The target was a cupin type-2 domain-containing protein: MPPSTDNTAKAPACLRQPAREQQPARVPAQRQAPPSPQATTMAGGPLNFPLPWHDTEIAAMEFQQITLPPQASTGWHYHHGPLLVTVHQGTLRRRLADGTVTAHAAGTSFVEPPGPANIHTGDNPDSTTVIL

The starting binder was: MKYILRVLYLDENEEDGMFDAVEVEITEEQYKEGKAIKEKYKDDDDKQGEKIAKFLNKNTDKEFEYDADEEIVKIKDEDGNWIDVFEGADFKEQ

The predicted pose of the binder on its target:
Amino acid sequence: MPPSTDNTAKAPACLRQPAREQQPARVPAQRQAPPSPQATTMAGGPLNFPLPWHDTEIAAMEFQQITLPPQASTGWHYHHGPLLVTVHQGTLRRRLADGTVTAHAAGTSFVEPPGPANIHTGDNPDSTTVIL
Amino acid sequence: MKYILRVLYLDENEEDGMFDAVEVEITEEQYKEGKAIKEKYKDDDDKQGEKIAKFLNKNTDKEFEYDADEEIVKIKDEDGNWIDVFEGADFKEQ
Repeated sequence: MPPSTDNTAKAPACLRQPAREQQPARVPAQRQAPPSPQATTMAGGPLNFPLPWHDTEIAAMEFQQITLPPQASTGWHYHHGPLLVTVHQGTLRRRLADGTVTAHAAGTSFVEPPGPANIHTGDNPDSTTVIL
Repeated sequence: MKYILRVLYLDENEEDGMFDAVEVEITEEQYKEGKAIKEKYKDDDDKQGEKIAKFLNKNTDKEFEYDADEEIVKIKDEDGNWIDVFEGADFKEQ
């Protein structure tokens, strides 16, 4: 199957431009390309005050729902701004730059820091849909 | 103990820092060989790059080369284009 040049489904970042976990490219699979995460922008916009964040500030935020069907993966990526993530359903598996693997159950929250030193994946190896 | 060779290269969709990847399980011997190359040539980037590219050609089903002018390892994509590898090869334990 030739590589698809389909439109990549990328969502804009928010909260100092947190990126989306959408990943179009993976280790190539023949006809059974892995399912892709889906992102829906729920709300967003400029903040009425800049929010201090380390040595910079956050001027806008975007609230997105990310759905990972069973076996979906974002692939390796990093964000240009921080992502504040809450797991609503399922358990999100993350693989981190240093090889660490973490699991984040529904009801928990965490931050994905920005920058190319913070490459990671978001994976759903289970049979239950993950909703973030 | 599981040993992973990970090579990331630039996705055409750079806006979000997304990568294509070669990830393969390797043997402990291959892991030690890769780590040894990085340590032995830690002060000679060109030699390290050349040795790493050869290691990757030997141990993956992809084609790599080291570009001394750009000082970067490259991978050949399906269309025959040479793509920059992001920060070389990574050797991880899981």

Every structure and outcome here came from computing and comparing predicted interfaces, not from measurement.

The first round was F19->D/D20->K, in the binder's second strand. F19 made a backbone hydrogen bond with target W76 and lay against target W76, H77, Y78 and I119, while D20 only grazed target R26. The prediction: a worse binder. No reliable pose emerged, plausibly because a small, charged aspartate could not cover that largely aromatic patch.

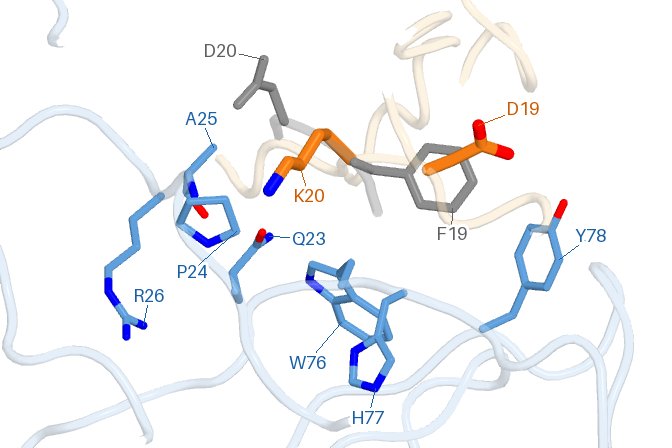
F19->D/D20->K near target R26, W76, H77 and Y78, with old side chains gray, new ones orange and target residues blue. These views use one predicted model apiece and draw its polar contacts as dashes; some don't hold up in repeat predictions, and the text doesn't count them.

Round two tried R6->Y/L8->M/F86->L. In the first strand, R6 and L8 both touched target W76, and R6 hydrogen-bonded to the backbone of target A97. Loop residue F86 rested on target P116. Computed against the incumbent, still the starting design, the outcome was negative for binding. The pose was uncertain, and no single substitution could be blamed.

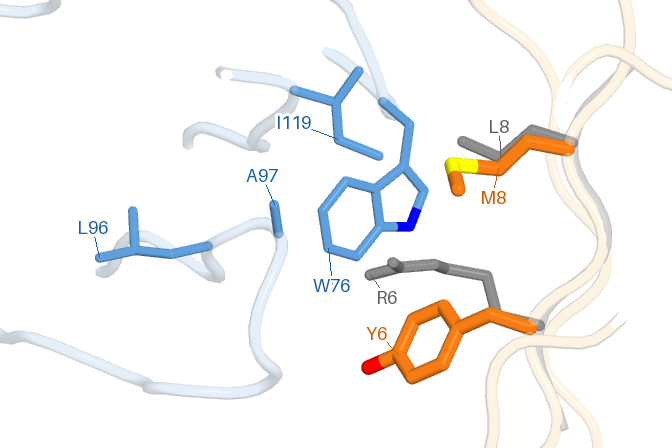
R6->Y/L8->M beside target W76, L96, A97 and I119.

Consider M18->L/A21->K/K92->L. Loop residue M18 leaned on target H77, A21 in the second strand brushed target W76, and K92 in the sixth skimmed target A97 and D98. This combination tended to worsen predicted binding, leaving no dependable pose to explain why.

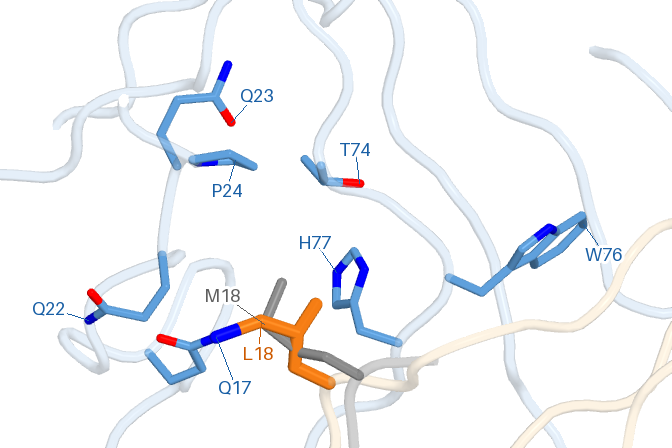
M18->L near target T74, W76 and H77.

Round four was N13->Y/E23->K. N13, in a loop, had no lasting partner, but E23, in the second strand, formed a salt bridge with target R95 and both touched and hydrogen-bonded to target W76. The prediction: a weaker binder. Its placement was unresolved, though lysine may have been repelled by that arginine.

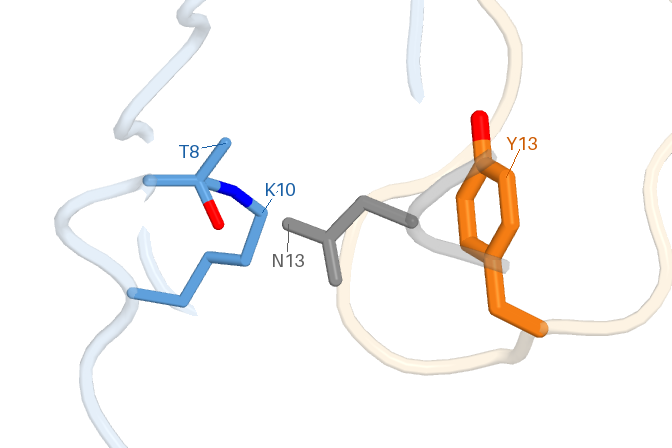
N13->Y with target T8 and K10.

Next came F19->T/F86->Y, replacing the phenylalanines that lay on the target's W76 patch and its P116. Against the incumbent, the computed effect on binding was negative. No trustworthy pose appeared. Losing the F19 ring was again a plausible cause, though it was not tested alone.

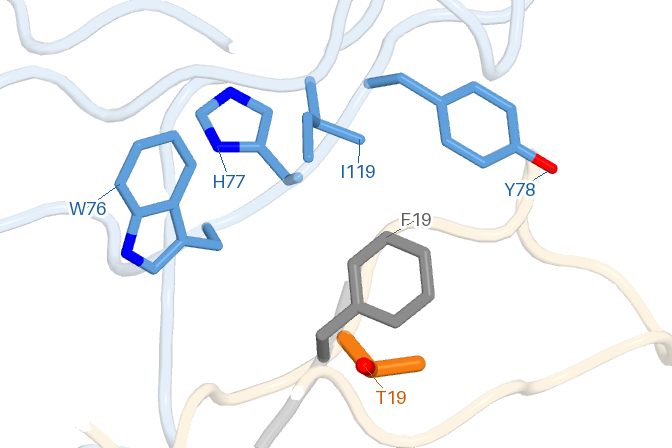
F19->T against target W76, H77, Y78 and I119.

Take R6->N/L8->F/F86->W, which revisited the first-strand pair on target W76 and the loop contact with target P116. Modelled binding tended to weaken, with no settled pose. Larger rings may have fitted poorly, or asparagine may have been too short to reach target A97.

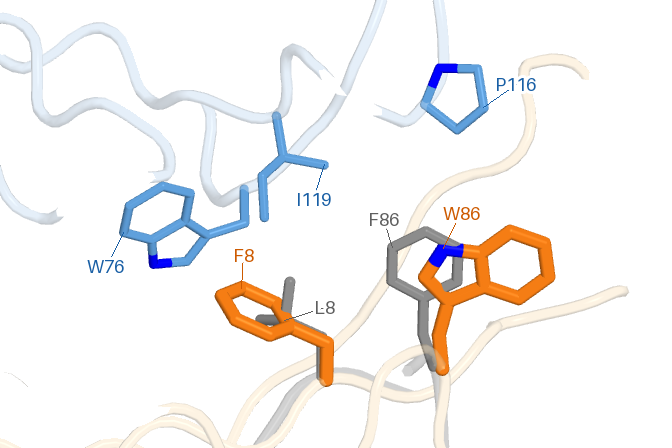
L8->F/F86->W near target W76, P116 and I119.

Round seven applied G17->N/K92->Y to the starting design. Loop residue G17 shared a backbone hydrogen bond with target Y78, and K92 hardly reached target A97 and D98. The prediction: a far better binder, and both substitutions were carried forward.

N17 kept the backbone bond, added another to the backbone of target Y78, and nestled against target Y78 and H80. Y92 lay on target D98 and G99. As the pose shifted, binder D16 gained a hydrogen bond to target H80, and binder F19 left target I119. Both substitutions added contacts where there had been few, so either could have driven the gain.

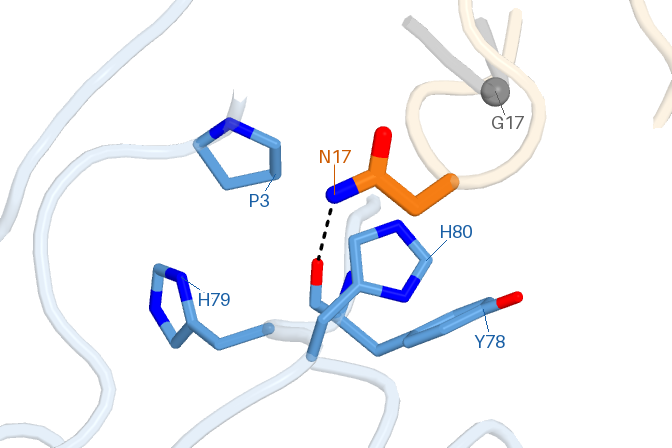
G17->N beside target Y78, H79 and H80.

Round eight, R6->M/E23->S, changed two strand residues that touched target W76 and made polar links to target A97 and R95, respectively. Computed against the new incumbent, the outcome was strongly negative for binding. In a different pose, M6 touched target W76 and A97 without the hydrogen bond, and S23 had no stable partner. The lost polar links may have helped orient the binder.

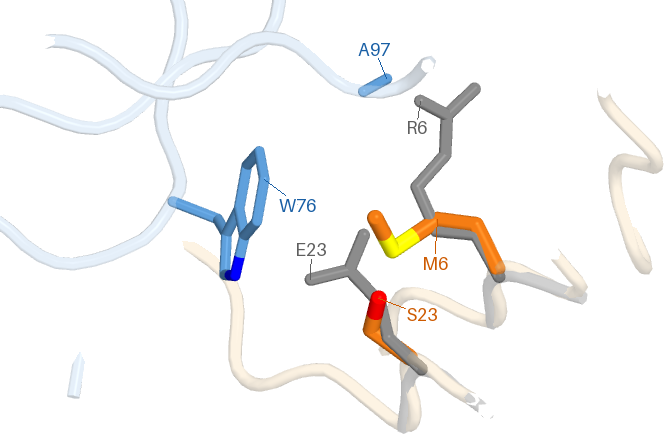
R6->M/E23->S with target W76 and A97.

Now consider E87->N/D90->H/Y92->I. Neither E87, in a loop, nor D90, in the sixth strand, had a consistent contact, while Y92 covered target D98 and G99. The set tended to improve predicted binding, and all three joined the incumbent.

N87 hydrogen-bonded to the backbone of target P116, H90 met target A97, and I92 kept the tyrosine's partners. In a shifted pose, binder L8 reached target A97, and binder R6 bonded to the backbone of target L96, despite nearing the like charge of target R95. Binder F19 lost target H77, and binder E23 largely let go of target W76. Removing two acids may also have suited a surface bearing target D98.

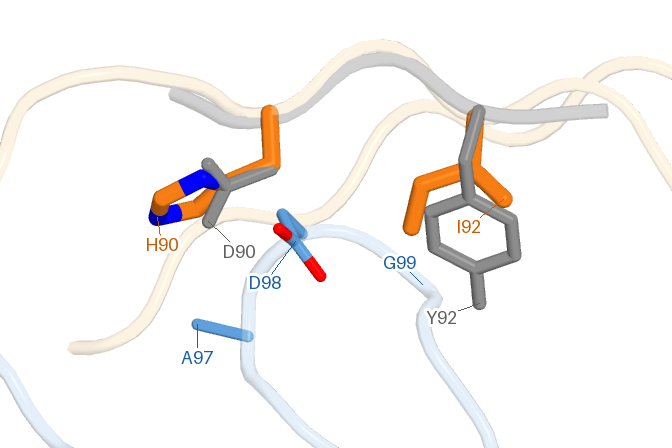
D90->H/Y92->I along target A97, D98 and G99.

Round ten was E14->N/N17->D/I92->V. Loop residue E14 sat near the like-charged target E21, N17 held target Y78, and I92 spanned target D98 and G99. The prediction: a much worse binder. N14 had no regular partner. D17 gained a hydrogen bond to target H80 but lost the extra one to the target Y78 backbone, perhaps because aspartate lacks the amide donor. V92 retained only target G99, and binder R6 lost its bond to target L96.

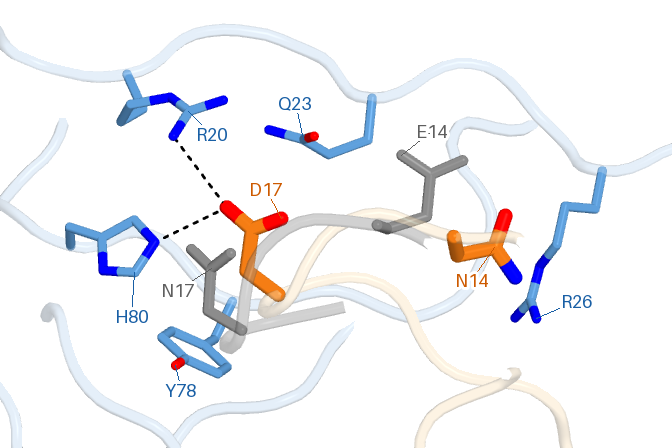
E14->N/N17->D with target R20, Y78 and H80.

Then D16->E/N17->I/M18->Y rewrote a stretch of loop. D16 had only skirted target Y78 and H80, N17 had bonded to target Y78, and M18 had touched target H77. Against the incumbent, the computed result was sharply negative for binding. E16 reached target P18 and H79, I17 touched target Y78 and H80, and Y18 met target E21 and H77. These contacts apparently could not offset losses that included side-chain hydrogen bonds to the target backbone at Y78 and L96.

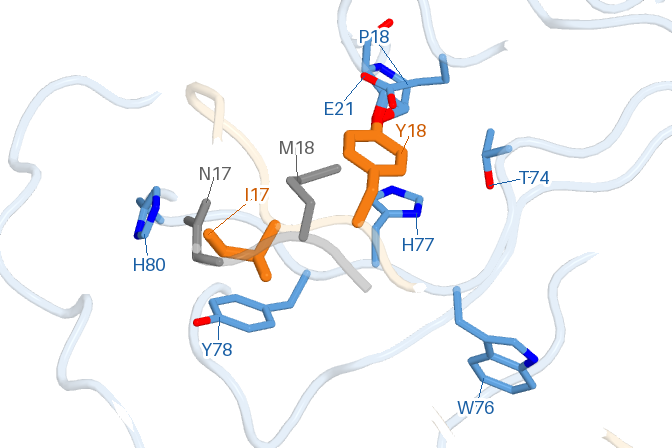
N17->I/M18->Y near target E21, H77, Y78 and H80.

Take D16->P/M18->Q/I92->V, altering the light loop contact with target Y78 and H80, its neighbor on target H77, and the strand contact with target D98 and G99. Predicted binding tended to fall steeply, and no pose was convincing. Proline might have distorted the loop, but its effect was not isolated.

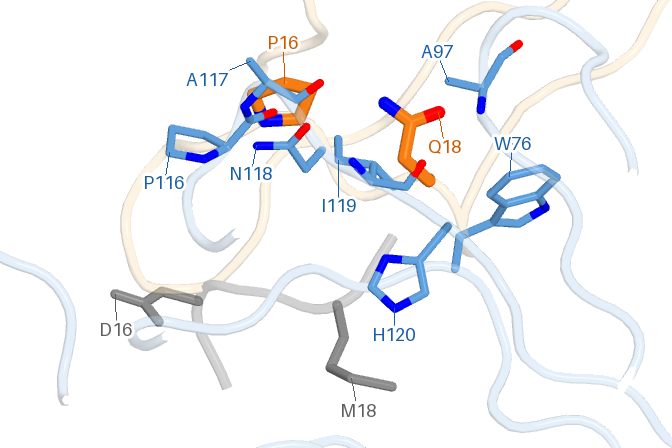
D16->P/M18->Q with target W76, P116 and I119.

Round thirteen was E15->D/F86->R/I92->Y. Loop residue E15 had no fixed partner, F86 now lay across target P116 and I119, and I92 sat on target D98 and G99. The prediction: a far weaker binder. Neither D15 nor R86 held a contact, while Y92 kept the same partners. Since tyrosine had served in an earlier incumbent, losing the hydrophobic F86 seemed the likelier cause.

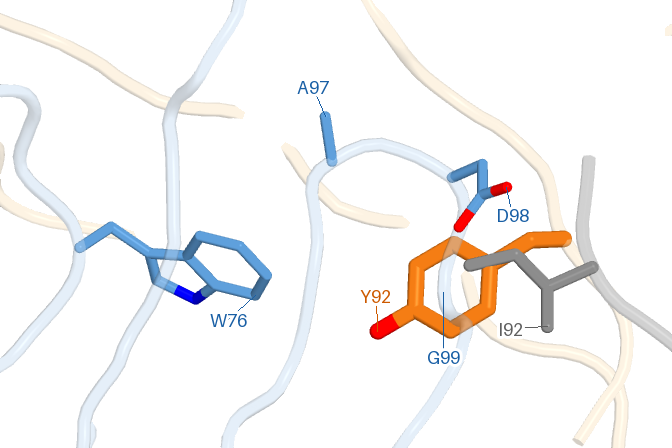
I92->Y beside target A97, D98 and G99.

In M18->L/E23->D/I92->T, the outgoing residues touched target H77, grazed target W76, and covered target D98 and G99, respectively. Computed against the incumbent, this was heavily negative for binding. The pose moved: L18 made only glancing contacts, D23 had none that lasted, and T92 kept the isoleucine's partners. Branched leucine may have fitted target H77 less well than flexible methionine.

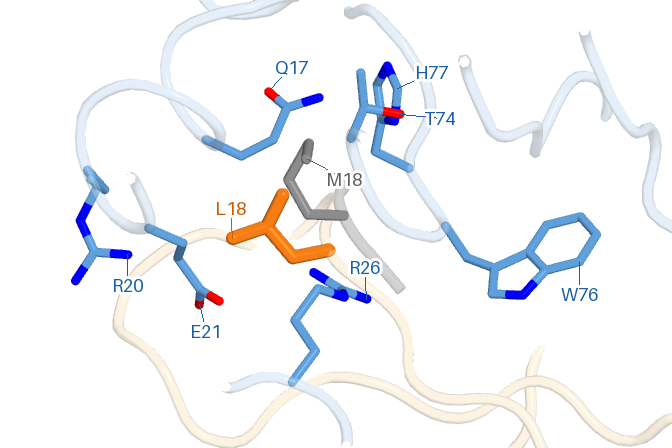
M18->L near target R26, W76 and H77.

Consider L8->R/D16->Y. From the first strand, L8 nestled among target W76, A97 and I119, while D16 lightly met target Y78 and H80. The pair tended to worsen modelled binding greatly. No credible pose remained, possibly because a long, charged side chain had entered a nonpolar site.

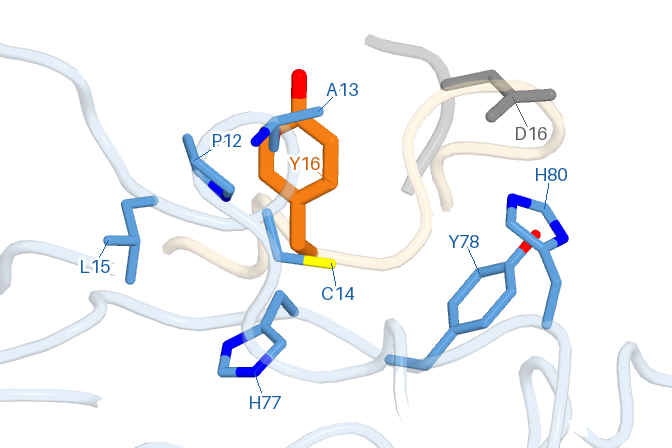
D16->Y with target H77, Y78 and H80.

Round sixteen, E14->G/M18->R/N87->K, changed three loop residues: one near target E21, one on target H77, and one bonded to the backbone of target P116. The prediction: a much poorer binder. With its placement uncertain, contacts could not explain the result.

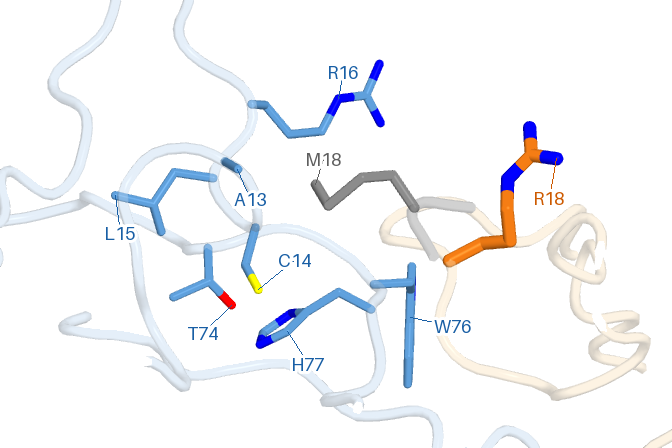
M18->R near target T74, W76 and H77.

Next was F19->M/A21->V, in the second strand. F19 now lay against target W76, Y78 and I119, and A21 just brushed target W76. Against the incumbent, the computed outcome was negative for binding. M19 kept the backbone bond and the same partners, and V21 pressed on target W76. The contacts offered no clear cause, though a flat ring may suit aromatic neighbors better.

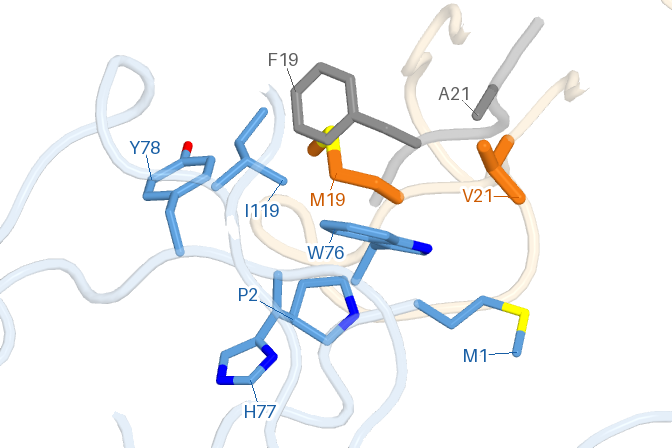
F19->M/A21->V against target W76, H77, Y78 and I119.

Take R6->V/D16->T. R6 lay along target W76 and A97 and bonded to the target backbone at L96 and A97, while D16 only skimmed target Y78 and H80. Predicted binding tended to drop sharply. In a different pose, V6 touched target W76 and I119, and T16 had no steady partner. Valine's side chain cannot donate hydrogen bonds, which probably mattered.

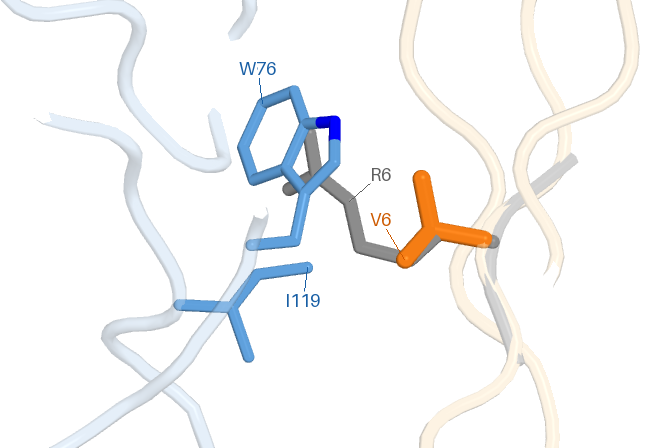
R6->V beside target W76 and I119.

Round nineteen was R6->Q/L8->R, replacing the first strand's link to the target L96 and A97 backbone and its nonpolar contact with target W76, A97 and I119. The prediction: a far worse binder. There was no reliable pose, and glutamine's shorter reach or the charge at binder position 8 could have been responsible.

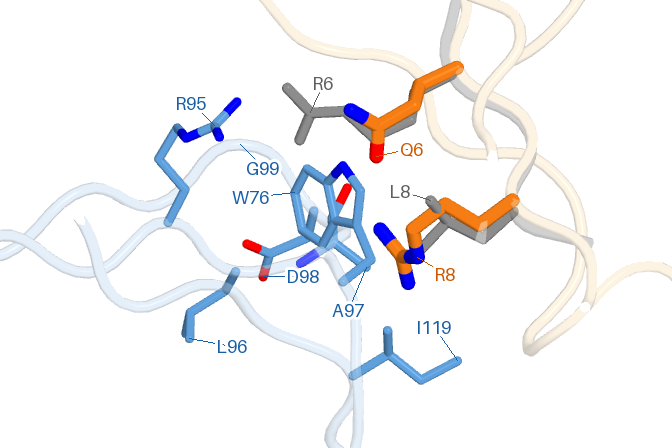
R6->Q/L8->R near target W76, R95, L96, A97 and I119.

The best design, predicted to bind far better than the start and with a confidently modelled interface, carried G17->N/E87->N/D90->H/K92->I: MKYILRVLYLDENEEDNMFDAVEVEITEEQYKEGKAIKEKYKDDDDKQGEKIAKFLNKNTDKEFEYDADEEIVKIKDEDGNWIDVFNGAHFIEQ

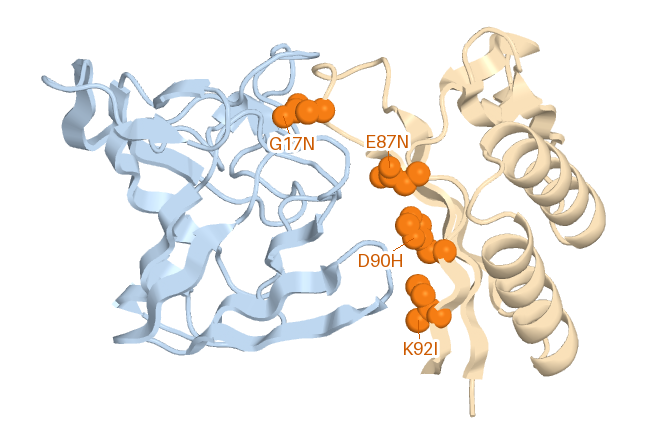
The final complex, with the target pale blue, the binder pale orange and side chains changed from the start as orange spheres.

What the predictions favored was a hydrophobic center edged with hydrogen bonds to the target's backbone, though substitutions always came in groups, so each position's role remained an inference. At the center, binder position 19 suited an aromatic ring over target W76, Y78 and I119, with its backbone bonded to target W76. Binder position 8 suited leucine against target W76, A97 and I119, position 86 phenylalanine on target P116 and I119, and position 18 methionine on target H77.

Around them, the favored binder had arginine at 6 reaching the backbone of target L96 and A97, and asparagines at 17 and 87 bonding to that of target Y78 and P116. Histidine at 90 and isoleucine at 92 covered target A97 through G99. The predictions disfavored designs that put charge at binder positions 8, 18, 19 or 86, replaced binder R6, shrank binder I92, or traded the amide of binder N17 for other loop contacts.